Designing a minibinder against an archaeal K Homology domain

A protein surface that mixes nonpolar and charged groups poses a double problem. A binder must cover the nonpolar parts closely while replacing the hydrogen bonds that any buried polar group once made with water. Such a site, formed from helices, strands and loops, was presented by the K Homology domain-containing protein of Candidatus Marsarchaeota group 2. All structures here were computed, and every effect on binding is a prediction drawn from them, not a measurement.

The target sequence was: MEYHRIFIAELATRSDLPVLYEELRSFLQSQGVELQIDSDSRVVTARGPPDRIAKVSDLIQLVTHGVSLNRAQEYFLKDEYYLKIDLNDTLAPKDITRTVARIIGSKGSFKRKLEELTEADIIIHEGSVIIMGSYSSIELARVAIEEVILGKPQSIVIKNLQRRIVKDIWGK

The starting binder, a helical protein of 80 residues, was: MTEEDFELVFAAIDALSAATGHSKSFIFHKLYRPDGDAAEFVEAIIERLEAIADGNPAKEELIERLRRLYERLRQQQQQQ

Predicted structure:
């Protein structure tokens, strides 16, 4: 074994695994990461430098949460990270539905506004909110989304976000 | 560090990611110091795991295994 190795069990049950595996293998080989698949278990093994292996784990998590392969590959190549807010940890199912609707807004307008202001991508999947971006973009979006979870009106959340952005630009 | 040592480190990173919601690369990047040594890296992981410890026997066992790894790495440095 040349590097660090991890097992990727999340992919084993996917109906599109043969196609996805070949696309992942091709991309990751170009990045110094070797993939192998166990035909019996359908579990994929990734092997490579430890810092790249951490990014492989991220890439797989993003794909399993509905992020397109192209966007996840972009994430892998850039100095990007993510934060996952699992609403299932803190809210009852009825409250999750209502909270997600408030994060999205009418015709997706609120989510789009948050993404524009923070420069983060916000993905919602089965009660999880995934925020992708730089450290600063993630922190801005995290605070805004937590204010929505706490019940703050959307207009107040935007005003607070805009104040934080102005403070960051001017070093305050 | 050996492959077995990195398996232990990544088990800890998995636990930290699950508890905080941060991506595994975020946690790796925050704890890894390009000019640091392996013992310092392991020590930082232990500190973060202790902060989220909740009496779970599996987490306590992971911390204990990491402490043994830390001590081994420290002793190797002191014998140079």
């Amino acid at each position: 074994m040349e590097y660090h190795r991890i097992f990727i069990a999340e992919l084993a049950t996917r109906s599109d695994l043969p196609v996805l595996y070949e696309e992942l293998r091709s991309f990751l080989q170009s990045q110094g990461v070797e993939l192998q698949i166990d035909s019996d278990s359908r579990v994929v093994t990734a092997r490579g430098p430890p810092d790249r292996i951490a990014k492989v784990s991220d890439l797989i998590q993003l794909v399993t949460h509905g992020v397109s392969l192209n966007r996840a590959q972009e994430y892998f190549l850039k100095d990007e990270y993510y934060l996952k807010i699992d609403l299932n940890d803190t809210l009852a199912p009825k409250d999750i539905t209502r909270t997600v609707a408030r994060i999205i807004g009418s015709k997706g307008s609120f989510k789009r506004k948050l993404e524009e202001l923070t420069e983060a991508d916000i993905i919602i999947h089965e009660g999880s909110v995934i925020i992708m971006g730089s450290y600063s973009s993630i922190e801005l979006a995290r605070v805004a989304i937590e204010e929505v979870i706490l019940g703050k009106p959307q207009s107040i959340v935007i005003k607070n976000l805009q104040r934080r952005i102005v403070k960051d630009i001017w070093g305050k | 560090m050996t492959e077995e040592d990195f398996e232990l480190v990544f088990a800890a990173i998995d636990a930290l990611s699950a508890a905080t919601g941060h991506s595994k690369s975020f946690i790796f990047h925050k704890l890894y110091r390009p000019d640091g040594d392996a013992a310092e890296f392991v020590e930082a992981i232990i500190e973060r795991l202790e902060a989220i410890a909740d009496g779970n026997p599996a987490k306590e066992e992971l911390i204990e295994r990491l402490r043994r790894l830390y001590e081994r790495l420290r002793q190797q440095q002191q014998q140079q």

In the starting model, F6 and F10 of the binder's first helix lay against the target's H4 and P50. The following loop ran alongside a target strand, with binder G21 and S23 hydrogen-bonded to the backbone of target K84 and Y82, respectively. The second helix met the target's A54, D58, Y81 and Y135. Each variant was compared with the parent sequence, meaning the best design up to that point, and all substitutions refer to the binder.

Following F26→L, the complex was predicted to be less stable. In the binder's second helix, phenylalanine had rested against the target's Y81 and Y135, and leucine reached the same residues. A flat ring may have suited these tyrosines better than a branched chain in this setting, but the contacts alone did not explain the difference. The parent sequence was kept.

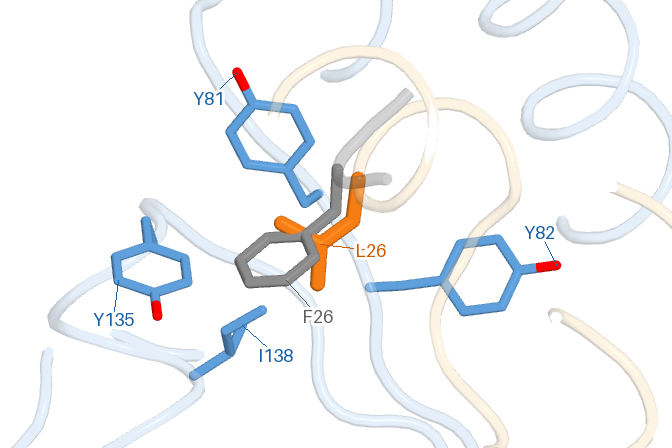
F26→L near target Y81, Y135 and I138, with the old side chain in gray, the new one in orange and target residues in blue. Only one of the repeated predictions is pictured each time, with dashes for its possible hydrogen bonds; only those that persist from model to model count as bonds in the text.

The substitution F6→W seemed to help binding in the model. Phenylalanine in the first helix had touched the target's H4 and P50; tryptophan retained these partners and extended to E2. Its larger ring system probably covered more of this surface. The variant became the parent sequence.

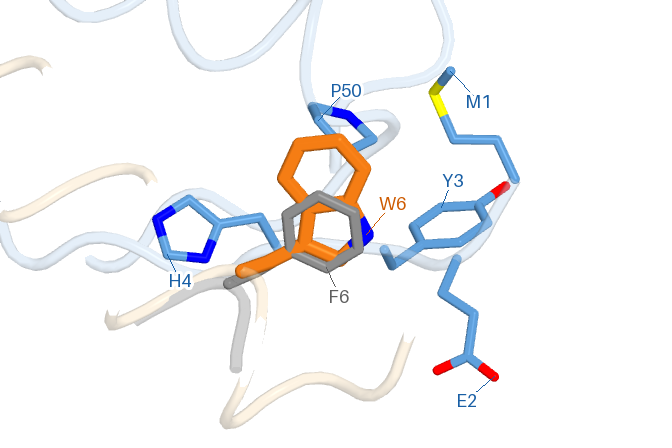
F6→W with target E2, H4 and P50.

For G21→A/H22→I/F26→K, the prediction was much worse binding. No reliable arrangement of the complex emerged. In the parent sequence, loop residues G21 and H22 had met the target's K84 and L83, while F26 lay against target tyrosines. Replacing glycine restricts a loop's backbone, and lysine brings charge to a largely aromatic patch. Either could have mattered, but the effects were inseparable, and none of the substitutions was retained.

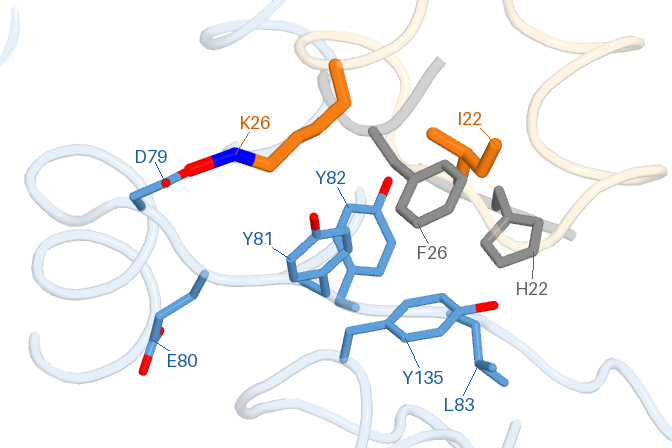
F26→K and H22→I with target Y81, L83 and Y135.

With S23→F, the computed complex was far less stable, and the binder could not be placed with confidence. Serine had fitted against the target's Y82 and hydrogen-bonded to its backbone. Where two backbones approach so closely, there was probably little room for a phenyl ring. Serine stayed.

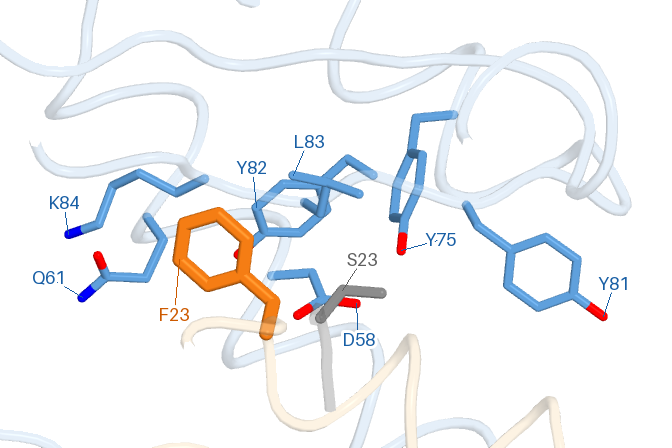
S23→F with target D58, Y75 and Y82.

Tested again, now alongside W6, F26→L appeared to hurt predicted binding. As before, leucine touched the target's Y81 and Y135 just as phenylalanine had, so any disadvantage presumably lay in the quality of the fit. The parent sequence was unchanged.

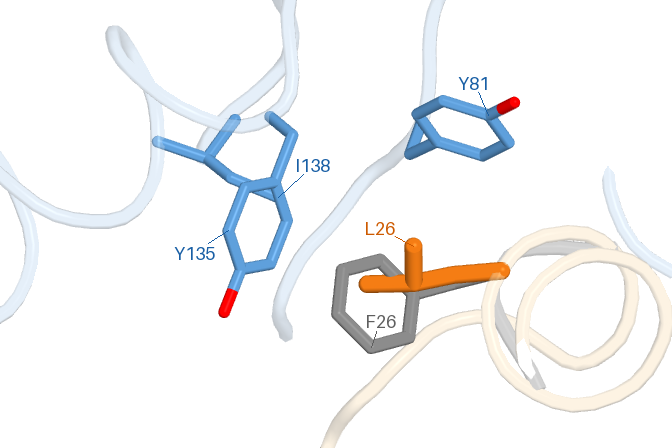
F26→L with target Y81, Y135 and I138.

The forecast for S23→V was much worse binding, with no dependable model of the complex. Valine is only modestly larger than serine, but it branches next to the backbone and has no hydroxyl. The result suggested that the space beside the target's Y82 was selective for shape or polarity as well as size. The variant was discarded.

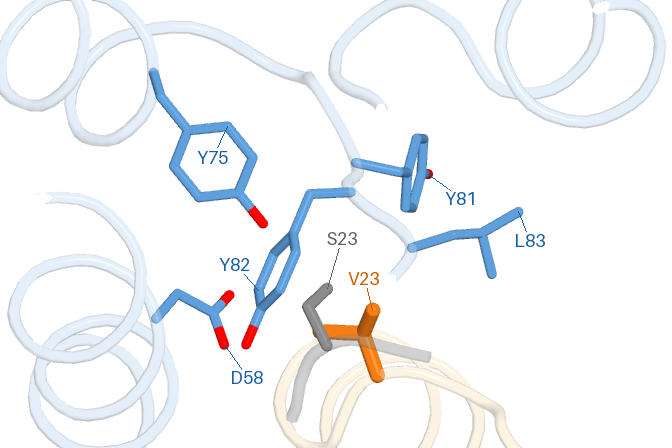
S23→V with target D58, Y75 and Y82.

Following F10→Y/S23→N/H29→R, the complex was expected to be far less stable. In the first helix, Y10 still touched the target's H4 but exchanged P50 and A54 for I6 and I53. N23 preserved the bonds to the target's Y82 backbone and added hydrogen bonds to D58 and Y75. In the second helix, R29 gave up histidine's contact with target Y81 for a salt bridge to D79. Binder S25 gained a bond to target Y75 but left Y81, and binder E7 left target H4. New polar bonds may not repay lost packing, since their partners must first shed water. No single substitution could be blamed, and the set was dropped.

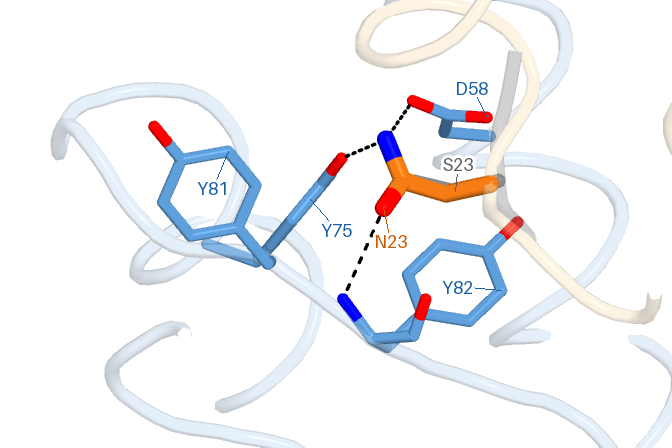
S23→N with target D58, Y75, Y81 and Y82.

The combination H22→Y/K24→V/E43→Q seemed to improve modeled binding. Y22 kept histidine's contact with the target's L83, and its longer side chain formed hydrogen bonds with target E139 and R142. At the start of the second helix, V24 preserved lysine's contact with target S57 and backbone bond to D58, while also touching A54, a natural partner for a compact nonpolar group. Position 43, in the third helix, had no lasting target contact before or after. Elsewhere, binder S23 gained a hydrogen bond to target D58 and binder K30 settled against target Y135, although binder E7 lost a salt bridge to target R5. Y22 and V24 were plausible sources of the gain, but neither was tested alone. All three substitutions entered the parent sequence.

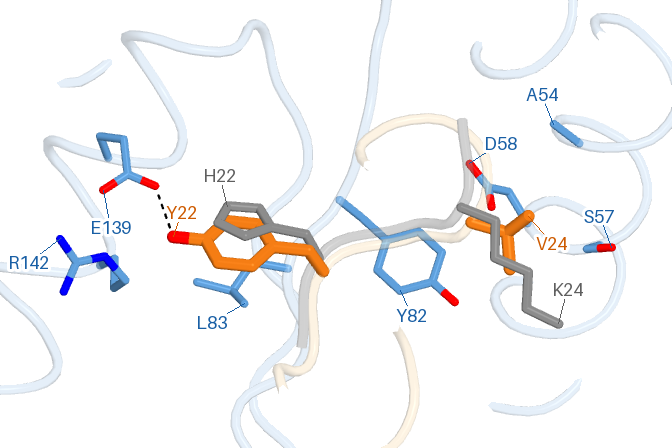
H22→Y and K24→V with target A54, S57, L83, E139 and R142.

For M1→R/V24→F/F26→E, much weaker binding was predicted. The calculation gave no trustworthy placement of the binder. M1 had made no steady contact, but V24 had sat against the target's A54 and S57, and F26 against Y81, Y135 and I138. Crowding at position 24 and a buried carboxylate at position 26 were both possible causes. The parent sequence was retained.

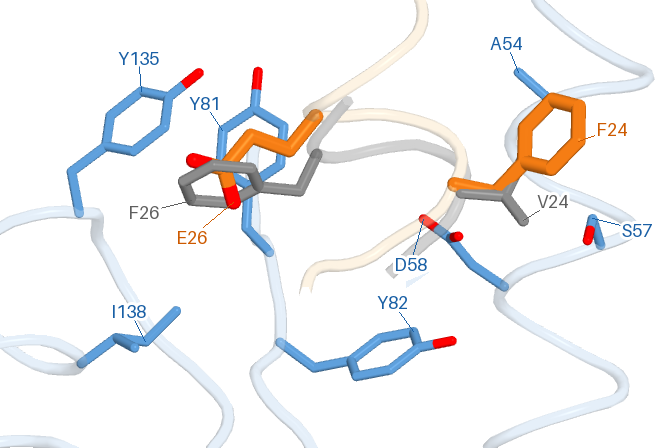
V24→F and F26→E with target A54, S57, Y81, Y135 and I138.

After S23→W, the predicted stability of the complex fell sharply, and its geometry became uncertain. Serine in this parent sequence bonded to both the target's D58 and its Y82 backbone. Like phenylalanine, tryptophan was probably too bulky for the gap, and it was not adopted.

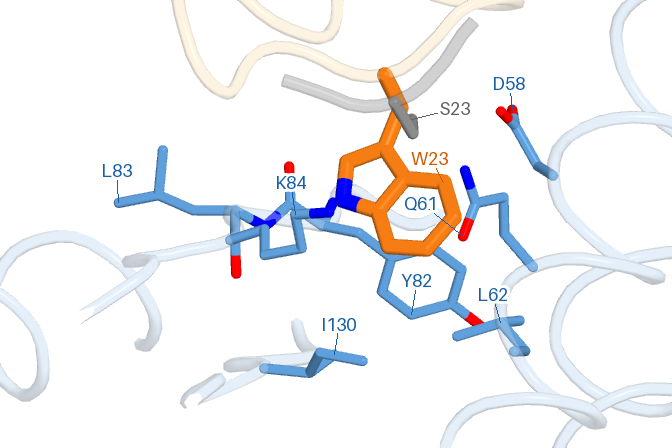
S23→W with target D58, Q61, Y82 and K84.

The substitutions G21→D/V24→Y/F28→Y seemed to damage computed binding severely. No convincing bound structure was obtained. Together they removed the flexible glycine opposite the target's K84, put a large ring beside target A54 and S57, and added a hydroxyl to the second-helix ring that had covered target P50, D51 and A54. Any of these might have disturbed a close fit, and none was carried forward.

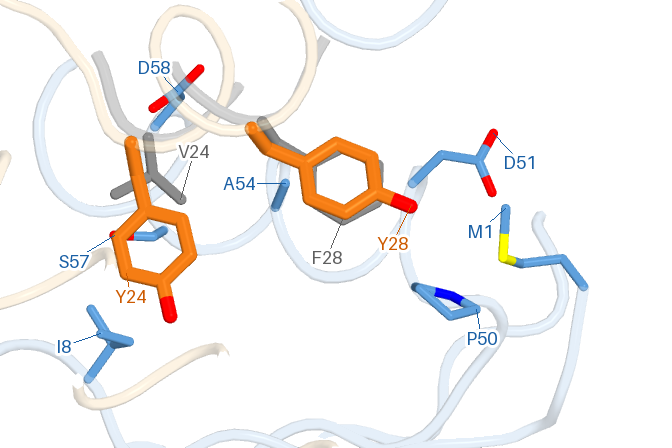
V24→Y and F28→Y with target P50, D51, A54 and S57.

The predicted result of T20→F/Y22→V/S23→N was much worse binding. T20, at the end of the first helix, had only grazed the target's L83, and F20 found no consistent partner. V22 still touched L83 but could not form tyrosine's hydrogen bonds to target E139 and R142. N23 kept the bonds to target Y82, touched Y81 and traded the bond to D58 for one to Y75. Binder F26 lost its hold on target Y135, and binder S25 left target Y81. New contacts from binder W6 and E7 to target H4 and F7, respectively, apparently did not compensate. Both variants containing N23 had thus fared badly, although neither isolated it. The parent sequence stood.

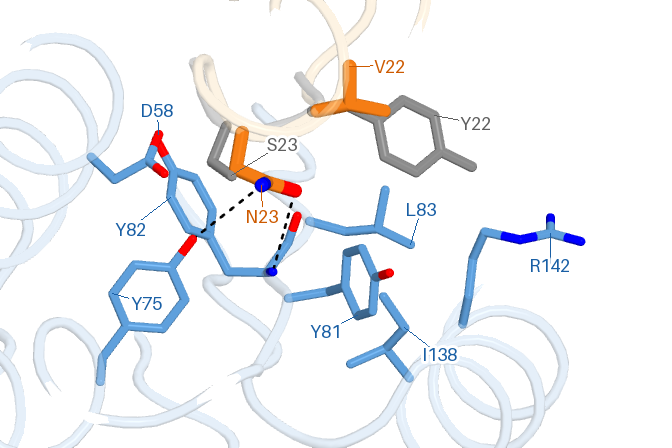
S23→N and Y22→V with target D58, Y75, Y82, L83 and R142.

Following F10→M/G21→Y/S23→K, the modeled complex was far less stable and had no well-defined binding orientation. F10 had covered the target's P50, I53 and A54, while G21 and S23 had held the loop against the target strand. Two much larger side chains in that loop were a reasonable explanation, though losing the ring at position 10 may also have contributed. The variant was set aside.

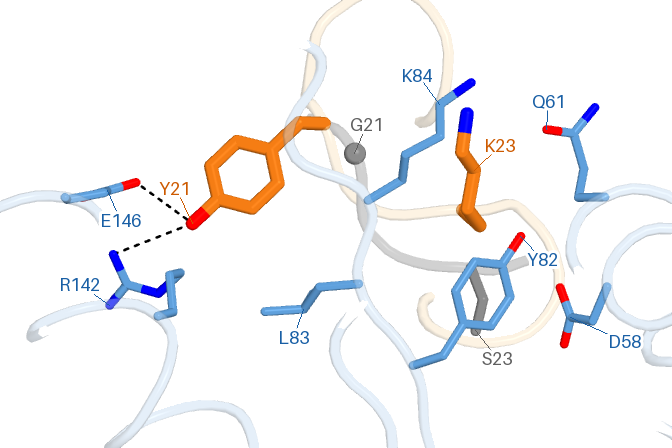
S23→K and G21→Y with target D58, Y82, K84 and R142.

The substitution E61→D seemed not to matter for predicted binding. This fourth-helix position made no sustained contact with the target in either form, and the change shortened the side chain while conserving its charge. Glutamate was kept.

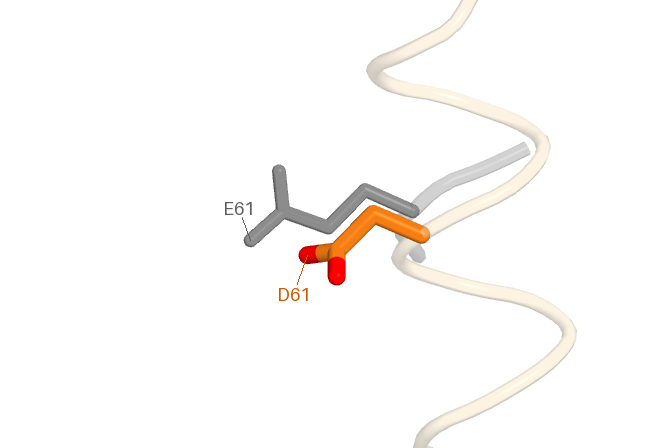
E61→D, with no target residue close enough to be drawn.

For M1→F, the calculation pointed to much worse binding. Neither residue at the binder's amino terminus touched the target steadily. Binder F10 lost contact with target I53, and binder K30 no longer leaned on target Y135, which might have reflected a small shift of the whole binder. The contacts did not account for so large an effect. Methionine remained.

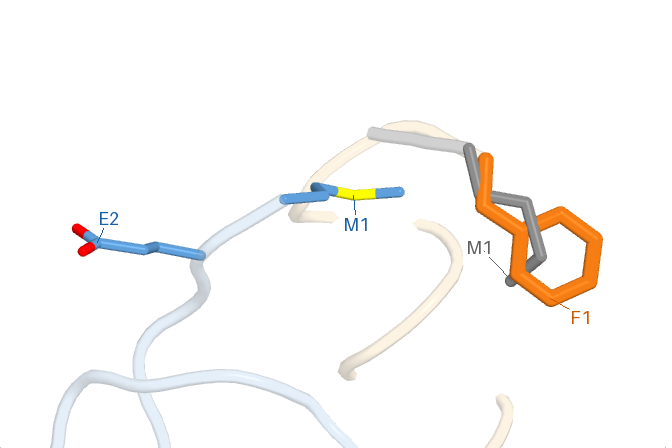
Binder M1→F near the target's own M1 and E2.

When F26→L was made in the parent sequence carrying Y22, V24 and Q43, the complex was predicted to be about equally stable. Leucine kept the target's Y81 and Y135 as neighbors but lost phenylalanine's contact with I138 and its backbone bond to Y135. Binder F10, S23 and K30 also lost interactions with target I53, D58 and Y135, respectively. These losses did not explain the neutral result. The cost of leucine apparently depended on the surrounding sequence, but it had never offered an advantage, and F26 stayed.

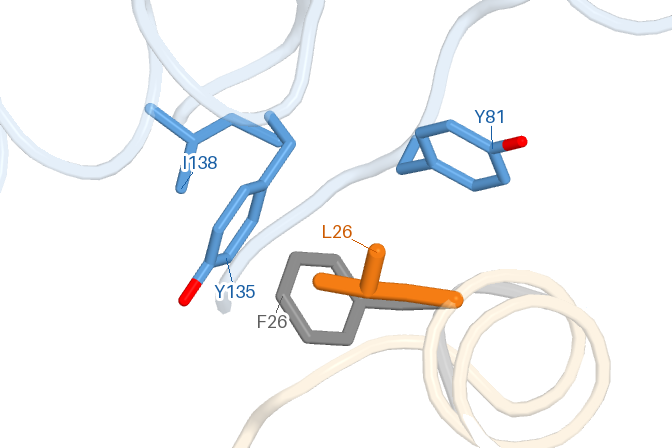
F26→L beside target Y81, Y135 and I138.

The set E3→S/E7→M/F26→I appeared to weaken binding in the model. In the first helix, S3 gave up a salt bridge to the target's R47 and merely brushed Y3, H4 and R5. M7 lay against target H4 and F7, where glutamate had only skimmed H4. I26, like leucine, kept contact with target Y81 and Y135 but lost I138 and the backbone bond. Binder K30 also left target Y135, and binder S23 lost its bond to target D58. The losses presumably outweighed methionine's added packing, though they could not be weighed individually. The parent sequence was kept.

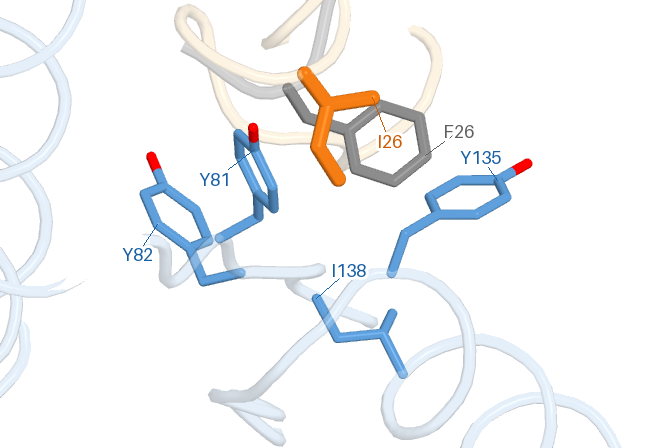
F26→I with target Y81, Y135 and I138.

The best design overall therefore carried F6→W/H22→Y/K24→V/E43→Q. It was predicted to bind far better than the starting sequence, and its interface was modeled with confidence.

Its sequence was: MTEEDWELVFAAIDALSAATGYSVSFIFHKLYRPDGDAAEFVQAIIERLEAIADGNPAKEELIERLRRLYERLRQQQQQQ

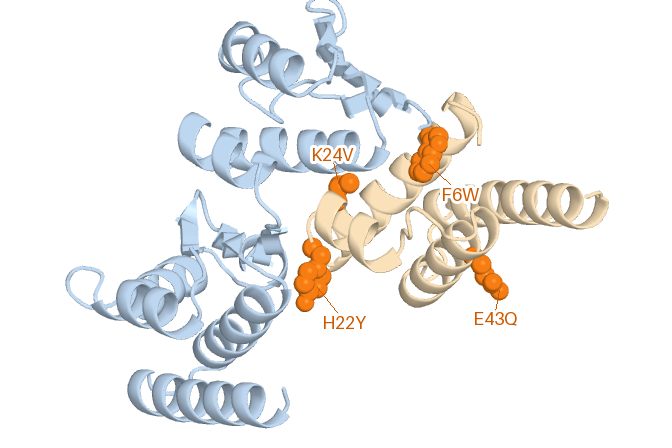
The final complex, with the target in pale blue, the binder in pale orange and side chains that differ from the start as orange spheres.

For this target, the predictions favored a close-fitting loop flanked by aromatic side chains. The clearest preference was for a small, polar serine at binder position 23, beside the target's Y82 and D58. Valine, phenylalanine and tryptophan were each strongly disfavored there. Glycine at 21, opposite target K84, was the safest choice, although it was only replaced in combinations. The predictions also favored, as part of one set, tyrosine at 22 to reach target E139 and R142 and a compact valine at 24 against target A54 and S57. Binder S25, never varied, supplied further bonding to target D58.

Around this center, the models favored tryptophan at binder position 6 and retained F10 and F28, all against the surface around target P50, with binder E3 paired to target R47. Phenylalanine at 26 was the most dependable partner for target Y81, Y135 and I138, with binder H29 and K30 completing that patch. Bulk at 21, 23 or 24 and charge at 26 appeared only in variants predicted to bind much worse. The predictions likewise argued against phenylalanine at position 1, for reasons that remained unclear, and against assuming that extra hydrogen bonds would make up for lost packing.